The target was a polyketide cyclase/dehydrase from Pseudomonadota.

Target sequence: MEDVNVSVVRELNAPVDAVWDVVSDFGNVSWAMPGAKVDVIGEGPGMIRRLHMPDGGSVEEVLETRDATARSFSYTIPGDMPMPVSNFRAWVQLEPVGGNGTRVSWNASAKALPGSSGAEGQAIFEGLYGQLIDSLEAHLATV

Starting binder sequence: SRRRRRLEAVISFARSLLERGRRRTARNLLRYMPVFLDPELAQQAASARSAEEAIEVLERFAEEERR

Predicted complex (target, then binder):
């Protein structure tokens, strides 16, 4: 199976602690996923955000690590997902830029399922993370 | 507009998948990606009866984003 590797990096005009407060709150994702209802199971590492799709399907994302000092967190999708990948893991790193800016790195790795390609998976998640960071930027402008 | 460009990218990718016979993947993409964009778009795309109908939904939404 081919590798999928994605890294999307953006600089935002928001202080790193403000960005961290939004992205690290794993169960609170209406800013990112406005079209899904979300159930939250558990607290801290191992907690699950269950995303209910409008057509009845669901995706479970499991918090792996969250480190406020490093300003990083990671998560996995251990079950089935609508995209043709497996072994999905994402990780997010924040870095302060000056007194009022943040560099956001949204990264993922996976394996492309048979009949799919690494390039296909990369294109999917590059697009998704670009949109996700656009939504983050818009959300931060309202708080 | 970045939102319009992202909608157009999803549409183009879904069409590429359909050309390759990847019909199930195209339909799943068209269910999944709108969830990250807009709740109304997500509902309309999920209600579509085919990948082609879902593409038409996204195209209408992309046209509405034009200024």
């Amino acid at each position: 199976m081919e590798d999928v590797n994605v890294s999307v990096v953006r600089e935002l005009n928001a202080p790193v602690d403000a960005v961290w407060d939004v992205v690290s709150d794993f169960g609170n994702v209406s800013w990112a996923m406005p079209g899904a209802k979300v159930d939250v199971i558990g607290e801290g590492p191992g907690m699950i955000r269950r995303l209910h799709m409008p057509d009845g399907g669901s995706v479970e994302e499991v918090l792996e690590t969250r480190d406020a000092t490093a300003r990083s967190f990671s998560y996995t999708i251990p079950g089935d997902m609508p995209m043709p990948v497996s072994n999905f893991r994402a990780w997010v790193q924040l870095e302060p830029v000056g007194g009022n800016g943040t560099r956001v790195s949204w990264n993922a790795s996976a394996k492309a399922l048979p009949g799919s390609s690494g390039a296909e998976g990369q294109a999917i998640f590059e697009g998704l993370y670009g949109q996700l960071i656009d939504s983050l930027e818009a959300h931060l402008a309202t708080v | 507009s970045r939102r319009r460009r992202r909608l157009e990218a999803v549409i183009s990718f879904a069409r590429s998948l359909l050309e390759r016979g990847r019909r199930r993947t195209a339909r799943n993409l068209l269910r999944y990606m709108p969830v990250f964009l807009d709740p109304e778009l997500a509902q309309q795309a999920a209600s579509a009866r085919s990948a082609e109908e879902a593409i038409e939904v996204l195209e209408r939404f992309a046209e509405e984003e034009r200024r």

All structures and outcomes below were computed, and no binding measurements contributed.

## Design 1

With Arg22→Ser + Ala46→Leu, the binder was predicted to hold the target far more loosely than the starting design did. Binder Arg22 had bonded to target Gly115 and Glu120, while Ala46 lay against target Pro54 and Asp55. No reliable pose emerged, and neither substitution could be singled out.

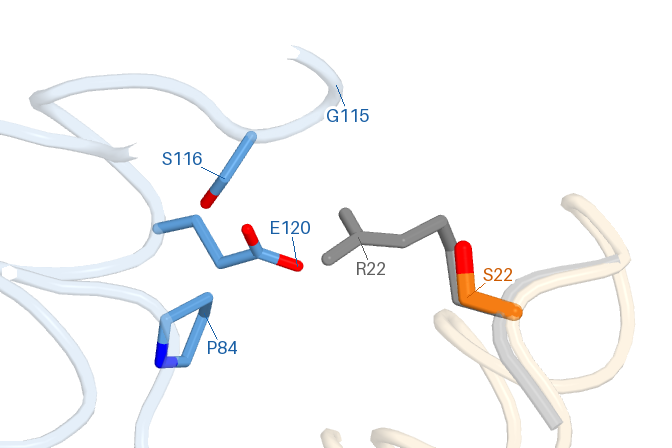
Arg22→Ser overlaid on the earlier pose near target Gly115, Ser116 and Glu120, with the old side chain gray, the new one orange and target residues blue. Only one of the repeated predictions is pictured each time, with dashes for its possible hydrogen bonds; a bond that most other predictions lack is treated as absent in the text.

## Design 2

Phe36→Val gave a much weaker predicted hit than the current lead, still the starting binder. The ring had packed against target Met33 and Leu128. Valine probably could not fill this hydrophobic site, and the binder could not be placed with confidence.

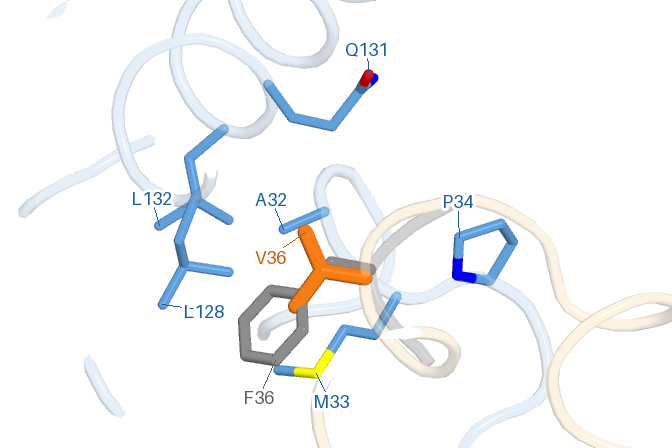
Phe36→Val beside target Met33 and Leu128.

## Design 3

The computed effect of Gln43→Phe on binding was essentially null. Both side chains, in the binder's third helix, only grazed target Pro54, so the ring apparently found little to bury.

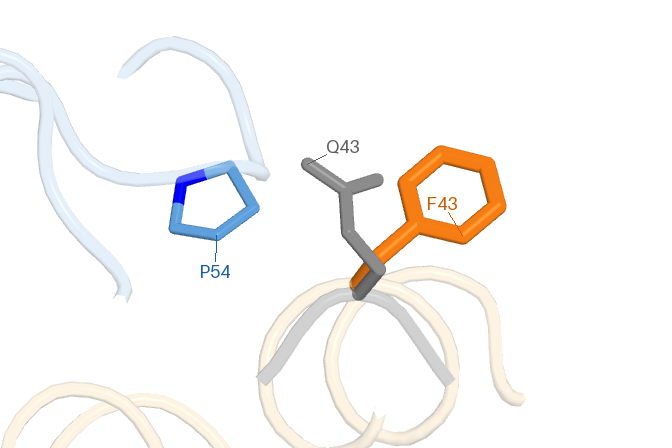
Gln43→Phe near target Pro54.

## Design 4

After Arg6→Lys + Arg22→Met, the modelled grip was far looser than the current lead's. Lysine still touched target Gln131 but lacked arginine's salt bridge to Asp134 and hydrogen bond to the Gly130 backbone. Methionine lay against target Glu120 without the former polar bonds. Either loss may have mattered.

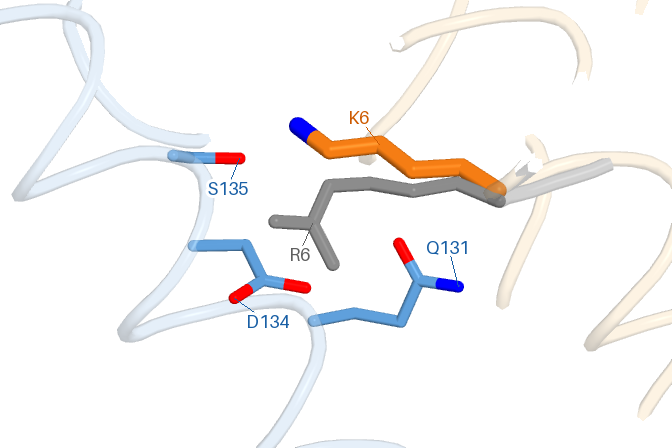
Arg6→Lys near target Gln131 and Asp134, with the old binder overlaid on the new pose.

## Design 5

The binder carrying Leu37→Glu was a weaker predicted hit than the current lead. Both residues, at the end of the second helix, packed against target Gln131. Placing a charge where a nonpolar group had been may have incurred a desolvation cost.

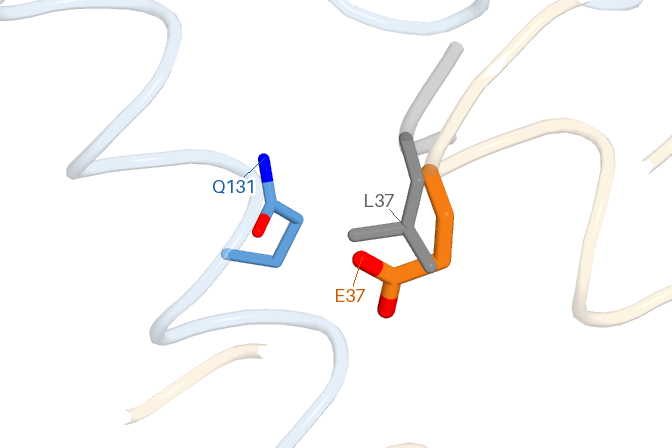
Leu37→Glu beside target Gln131.

## Design 6

Pro39→Leu had a strongly unfavorable computed effect. Proline, at the start of the third helix, had rested on target Pro34; leucine met Gly35 instead, and binder Arg2 lost its salt bridge to target Glu137. Proline's compact, rigid ring may have helped seat the binder.

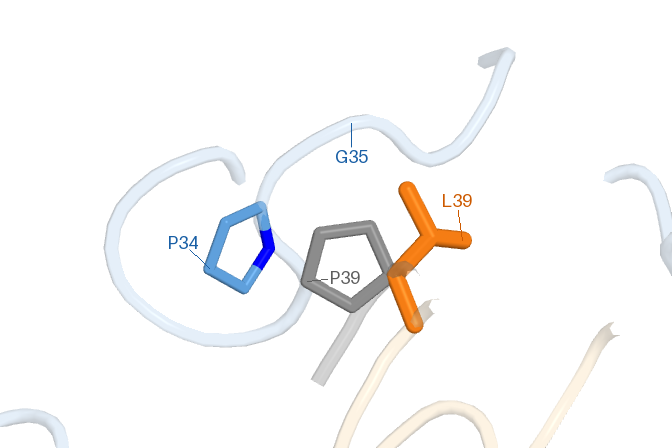
Pro39→Leu beside target Pro34 and Gly35.

## Design 7

With Pro39→Tyr, the binder was expected to hold on more loosely than the current lead. Tyrosine reached target Gly35, Ala36 and Pro54 and hydrogen-bonded to the backbone of His52 and Met53. These gains apparently did not offset losing the Pro34 contact and binder Arg2's salt bridge to target Asp134.

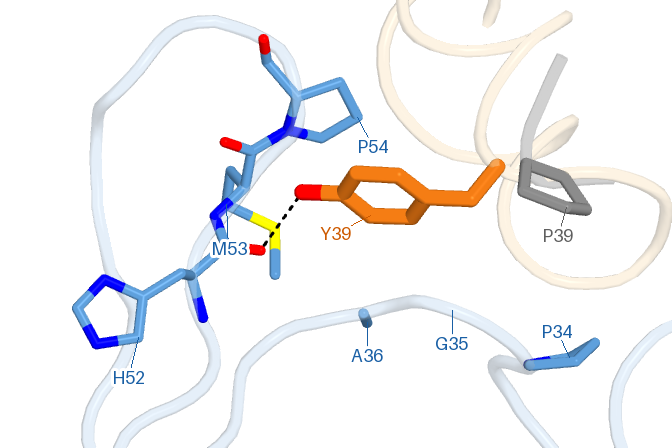
Pro39→Tyr among target Pro34, Gly35, Ala36, His52, Met53 and Pro54.

## Design 8

Leu17→Val produced a weaker predicted hit than the current lead. Leucine, in the first helix, had packed against target Glu120, which valine scarcely reached. Shorter reach or valine's lower helix propensity could have been responsible.

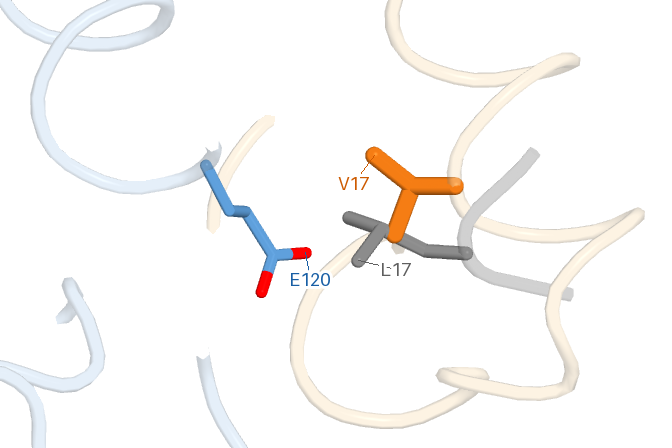
Leu17→Val near target Glu120.

## Design 9

The computed effect of Phe13→His + Arg27→Leu was favorable, and this design became the current lead. Histidine preserved phenylalanine's packing on target Ile124, while neither residue at binder position 27 touched the target consistently. Binder Leu17 and Arg22 lost their respective packing and salt bridge with target Glu120. The contacts did not explain the gain or assign it to either substitution.

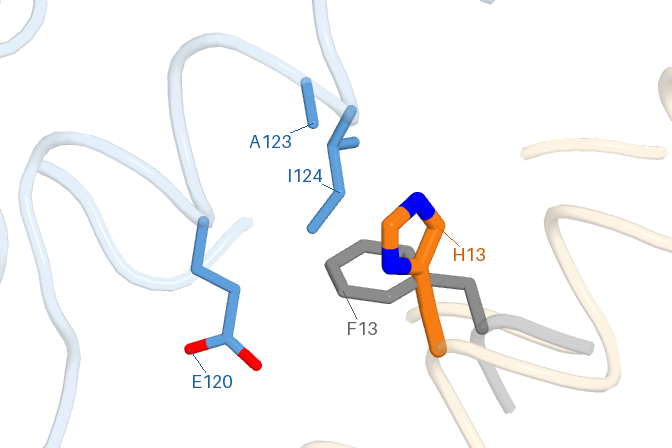
Phe13→His near target Glu120, Ala123 and Ile124.

## Design 10

After Asp38→Tyr, the binder was predicted to hold on far more loosely than the current lead. Aspartate, in the loop before the third helix, had only brushed target Pro34, yet tyrosine left no dependable pose. Aspartate may have capped that helix, or the ring may have been too bulky.

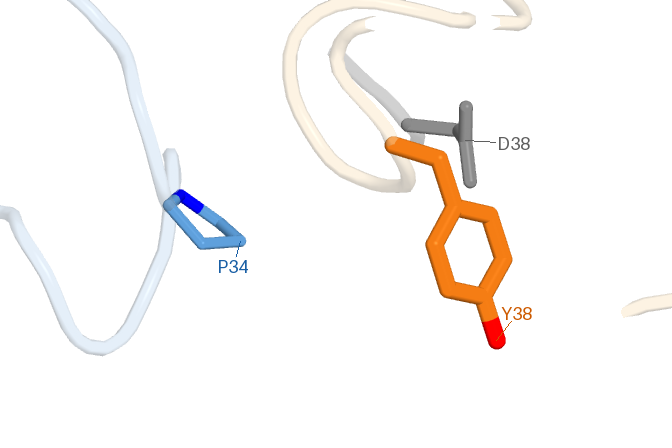
Asp38→Tyr near target Pro34.

## Design 11

Arg20→His gave a predicted hit comparable to the current lead and was not retained. Arginine had formed a salt bridge with target Glu120, whereas histidine made no lasting contact. The bridge appeared dispensable, perhaps because binder Leu17 regained its packing on the same glutamate.

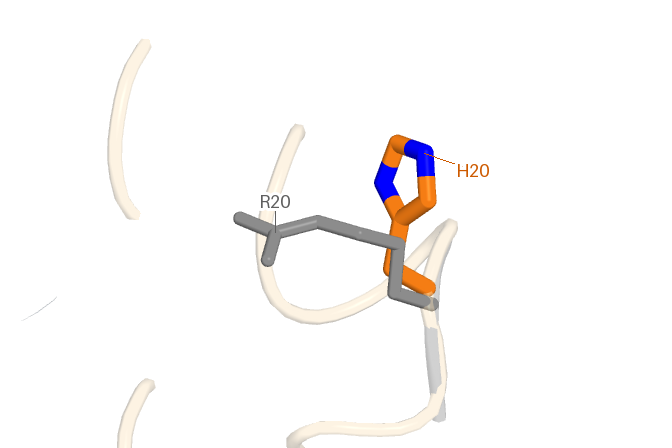
Arg20→His, with the old binder overlaid on the new pose and no target residue close enough to draw.

## Design 12

Phe36→Asn + Pro39→Thr was computed to be strongly unfavorable. The pair put polar side chains where the binder had packed on target Met33, Leu128 and Pro34, and no trustworthy pose resulted. Earlier substitutions at each position had also lowered predicted binding, so both may have contributed.

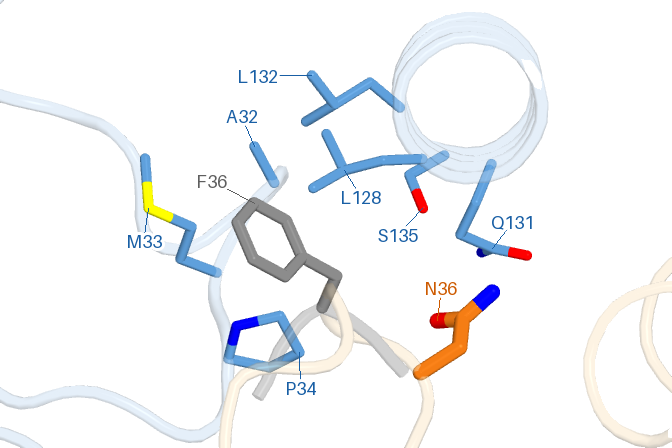
Phe36→Asn overlaid on the earlier pose near target Met33 and Leu128.

## Design 13

With Arg20→Trp + Ala46→Gly, the modelled hold was far looser than the current lead's. The pose shifted, tryptophan did not replace the salt bridge to target Glu120, and glycine had little contact with target Pro54 and Asp55. Since Design 11 had tolerated losing that bridge, tryptophan's bulk or glycine's flexibility and missing methyl group seemed likelier causes.

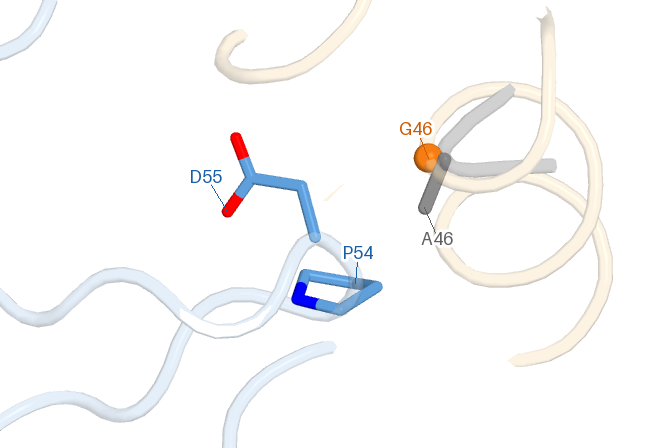
Ala46→Gly beside target Pro54 and Asp55.

## Design 14

The binder with Leu37→Phe was a stronger predicted hit than the current lead and replaced it. The ring kept the contact with target Gln131, while binder His13 gained packing on target Ala123 and binder Met33 on target Met83. Binder Arg2 lost its bridge to target Glu137. Together with Design 5, this suggested that a broad nonpolar surface suited Gln131.

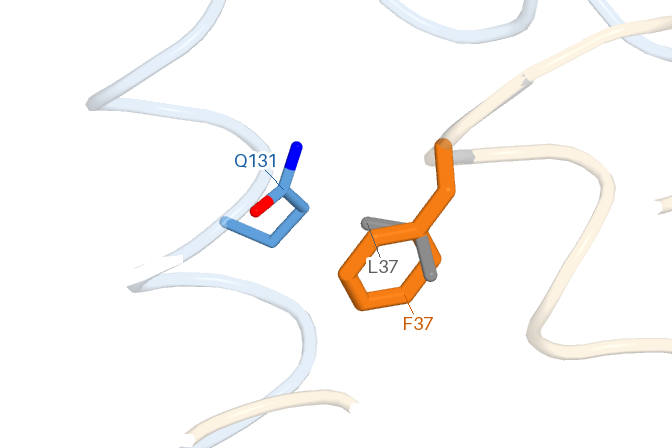
Leu37→Phe beside target Gln131.

## Design 15

Ala9→Pro had a roughly null computed effect and was not carried forward. Unlike alanine, proline packed on target Ala123 and Ile124, but binder His13 lost contact with target Ala123 and binder Arg22 with target Gly115. These losses, or strain in the first helix, may have cancelled the gain.

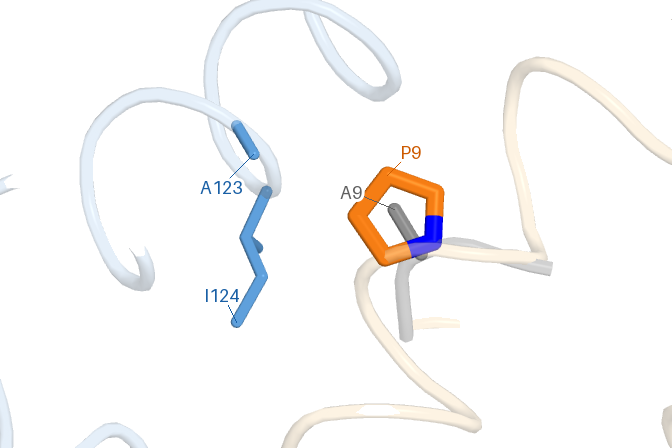
Ala9→Pro near target Ala123 and Ile124, with the old binder overlaid on the new pose.

## Design 16

After Leu29→Phe + Val35→Pro, the binder was expected to grip far more loosely than the current lead. Phenylalanine retained leucine's contacts with target Met83 and Ile124. Proline kept only target Met33, losing valine's packing on Gly35, Ala36 and Met53 and its backbone hydrogen bond to Gly35. Proline, which lacks an amide hydrogen, was the likelier cause, although it was not tested alone.

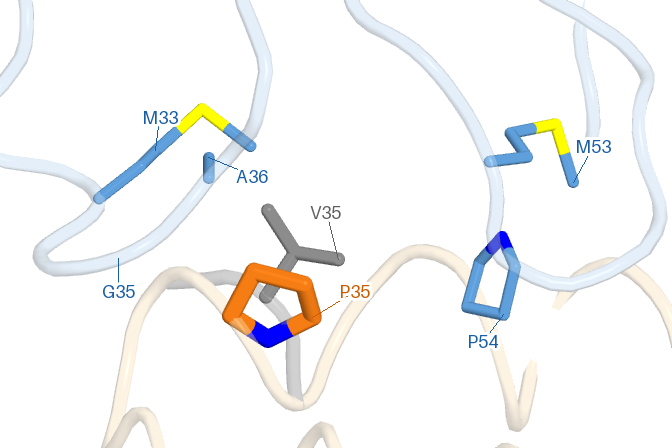
Val35→Pro among target Met33, Gly35, Ala36 and Met53.

## Design 17

Asn28→Asp + Arg31→Asn yielded a predicted hit on a par with the current lead, which was retained. In the second helix, aspartate preserved the packing on target Pro82, and the new asparagine kept contact with target Asp55 while adding a hydrogen bond. A positive charge at binder position 31 seemed unnecessary in this combination.

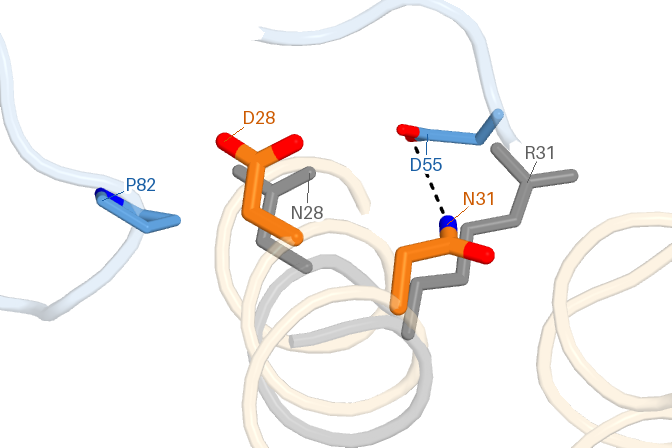
Arg31→Asn + Asn28→Asp beside target Asp55 and Pro82.

## Final design and target preferences

Design 14, carrying Phe13→His + Arg27→Leu + Leu37→Phe, was the best overall. Its predicted binding was far better than the starting binder's, and its interface was modelled with confidence.

Final binder sequence: SRRRRRLEAVISHARSLLERGRRRTALNLLRYMPVFFDPELAQQAASARSAEEAIEVLERFAEEERR

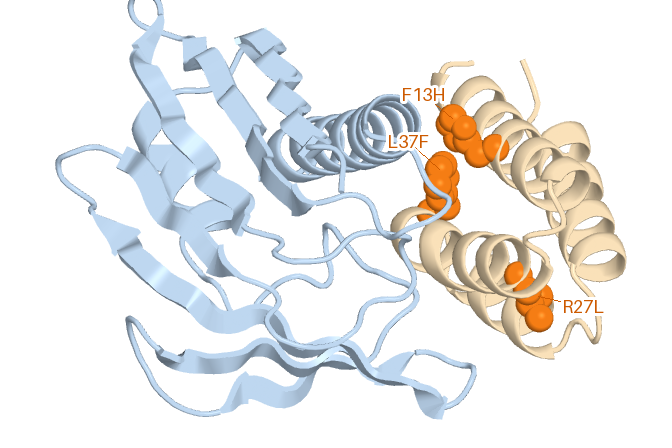
The final complex, with the target pale blue, the binder pale orange and side chains that differ from the start as orange spheres.

The predictions favored a largely hydrophobic second helix, with binder Phe36 against target Met33 and Leu128 and binder Phe37 against target Gln131. Binder Val35 supplied packing and a backbone bond at target Gly35. Binder Leu29, Tyr32 and Met33 covered target Met83 and the surrounding nonpolar surface, although their individual contributions were not isolated.

Around this core, the models favored binder Pro39 against target Pro34, Asp38 in the preceding loop and leucine over valine at position 17, with His13 and Leu27 supported only as a pair. Paired substitutions more tentatively supported binder Arg6 facing target Asp134, Arg22 bonding to target Gly115 and Ser116, and a small alanine at binder position 46. Binder positions 9, 20, 28, 31 and 43 tolerated at least one alternative.

The predictions argued against shrinking binder position 36, placing a negative charge at 37, enlarging 38 or 39 and, less certainly, introducing proline at 35. Additional contacts alone did not ensure stronger predicted binding.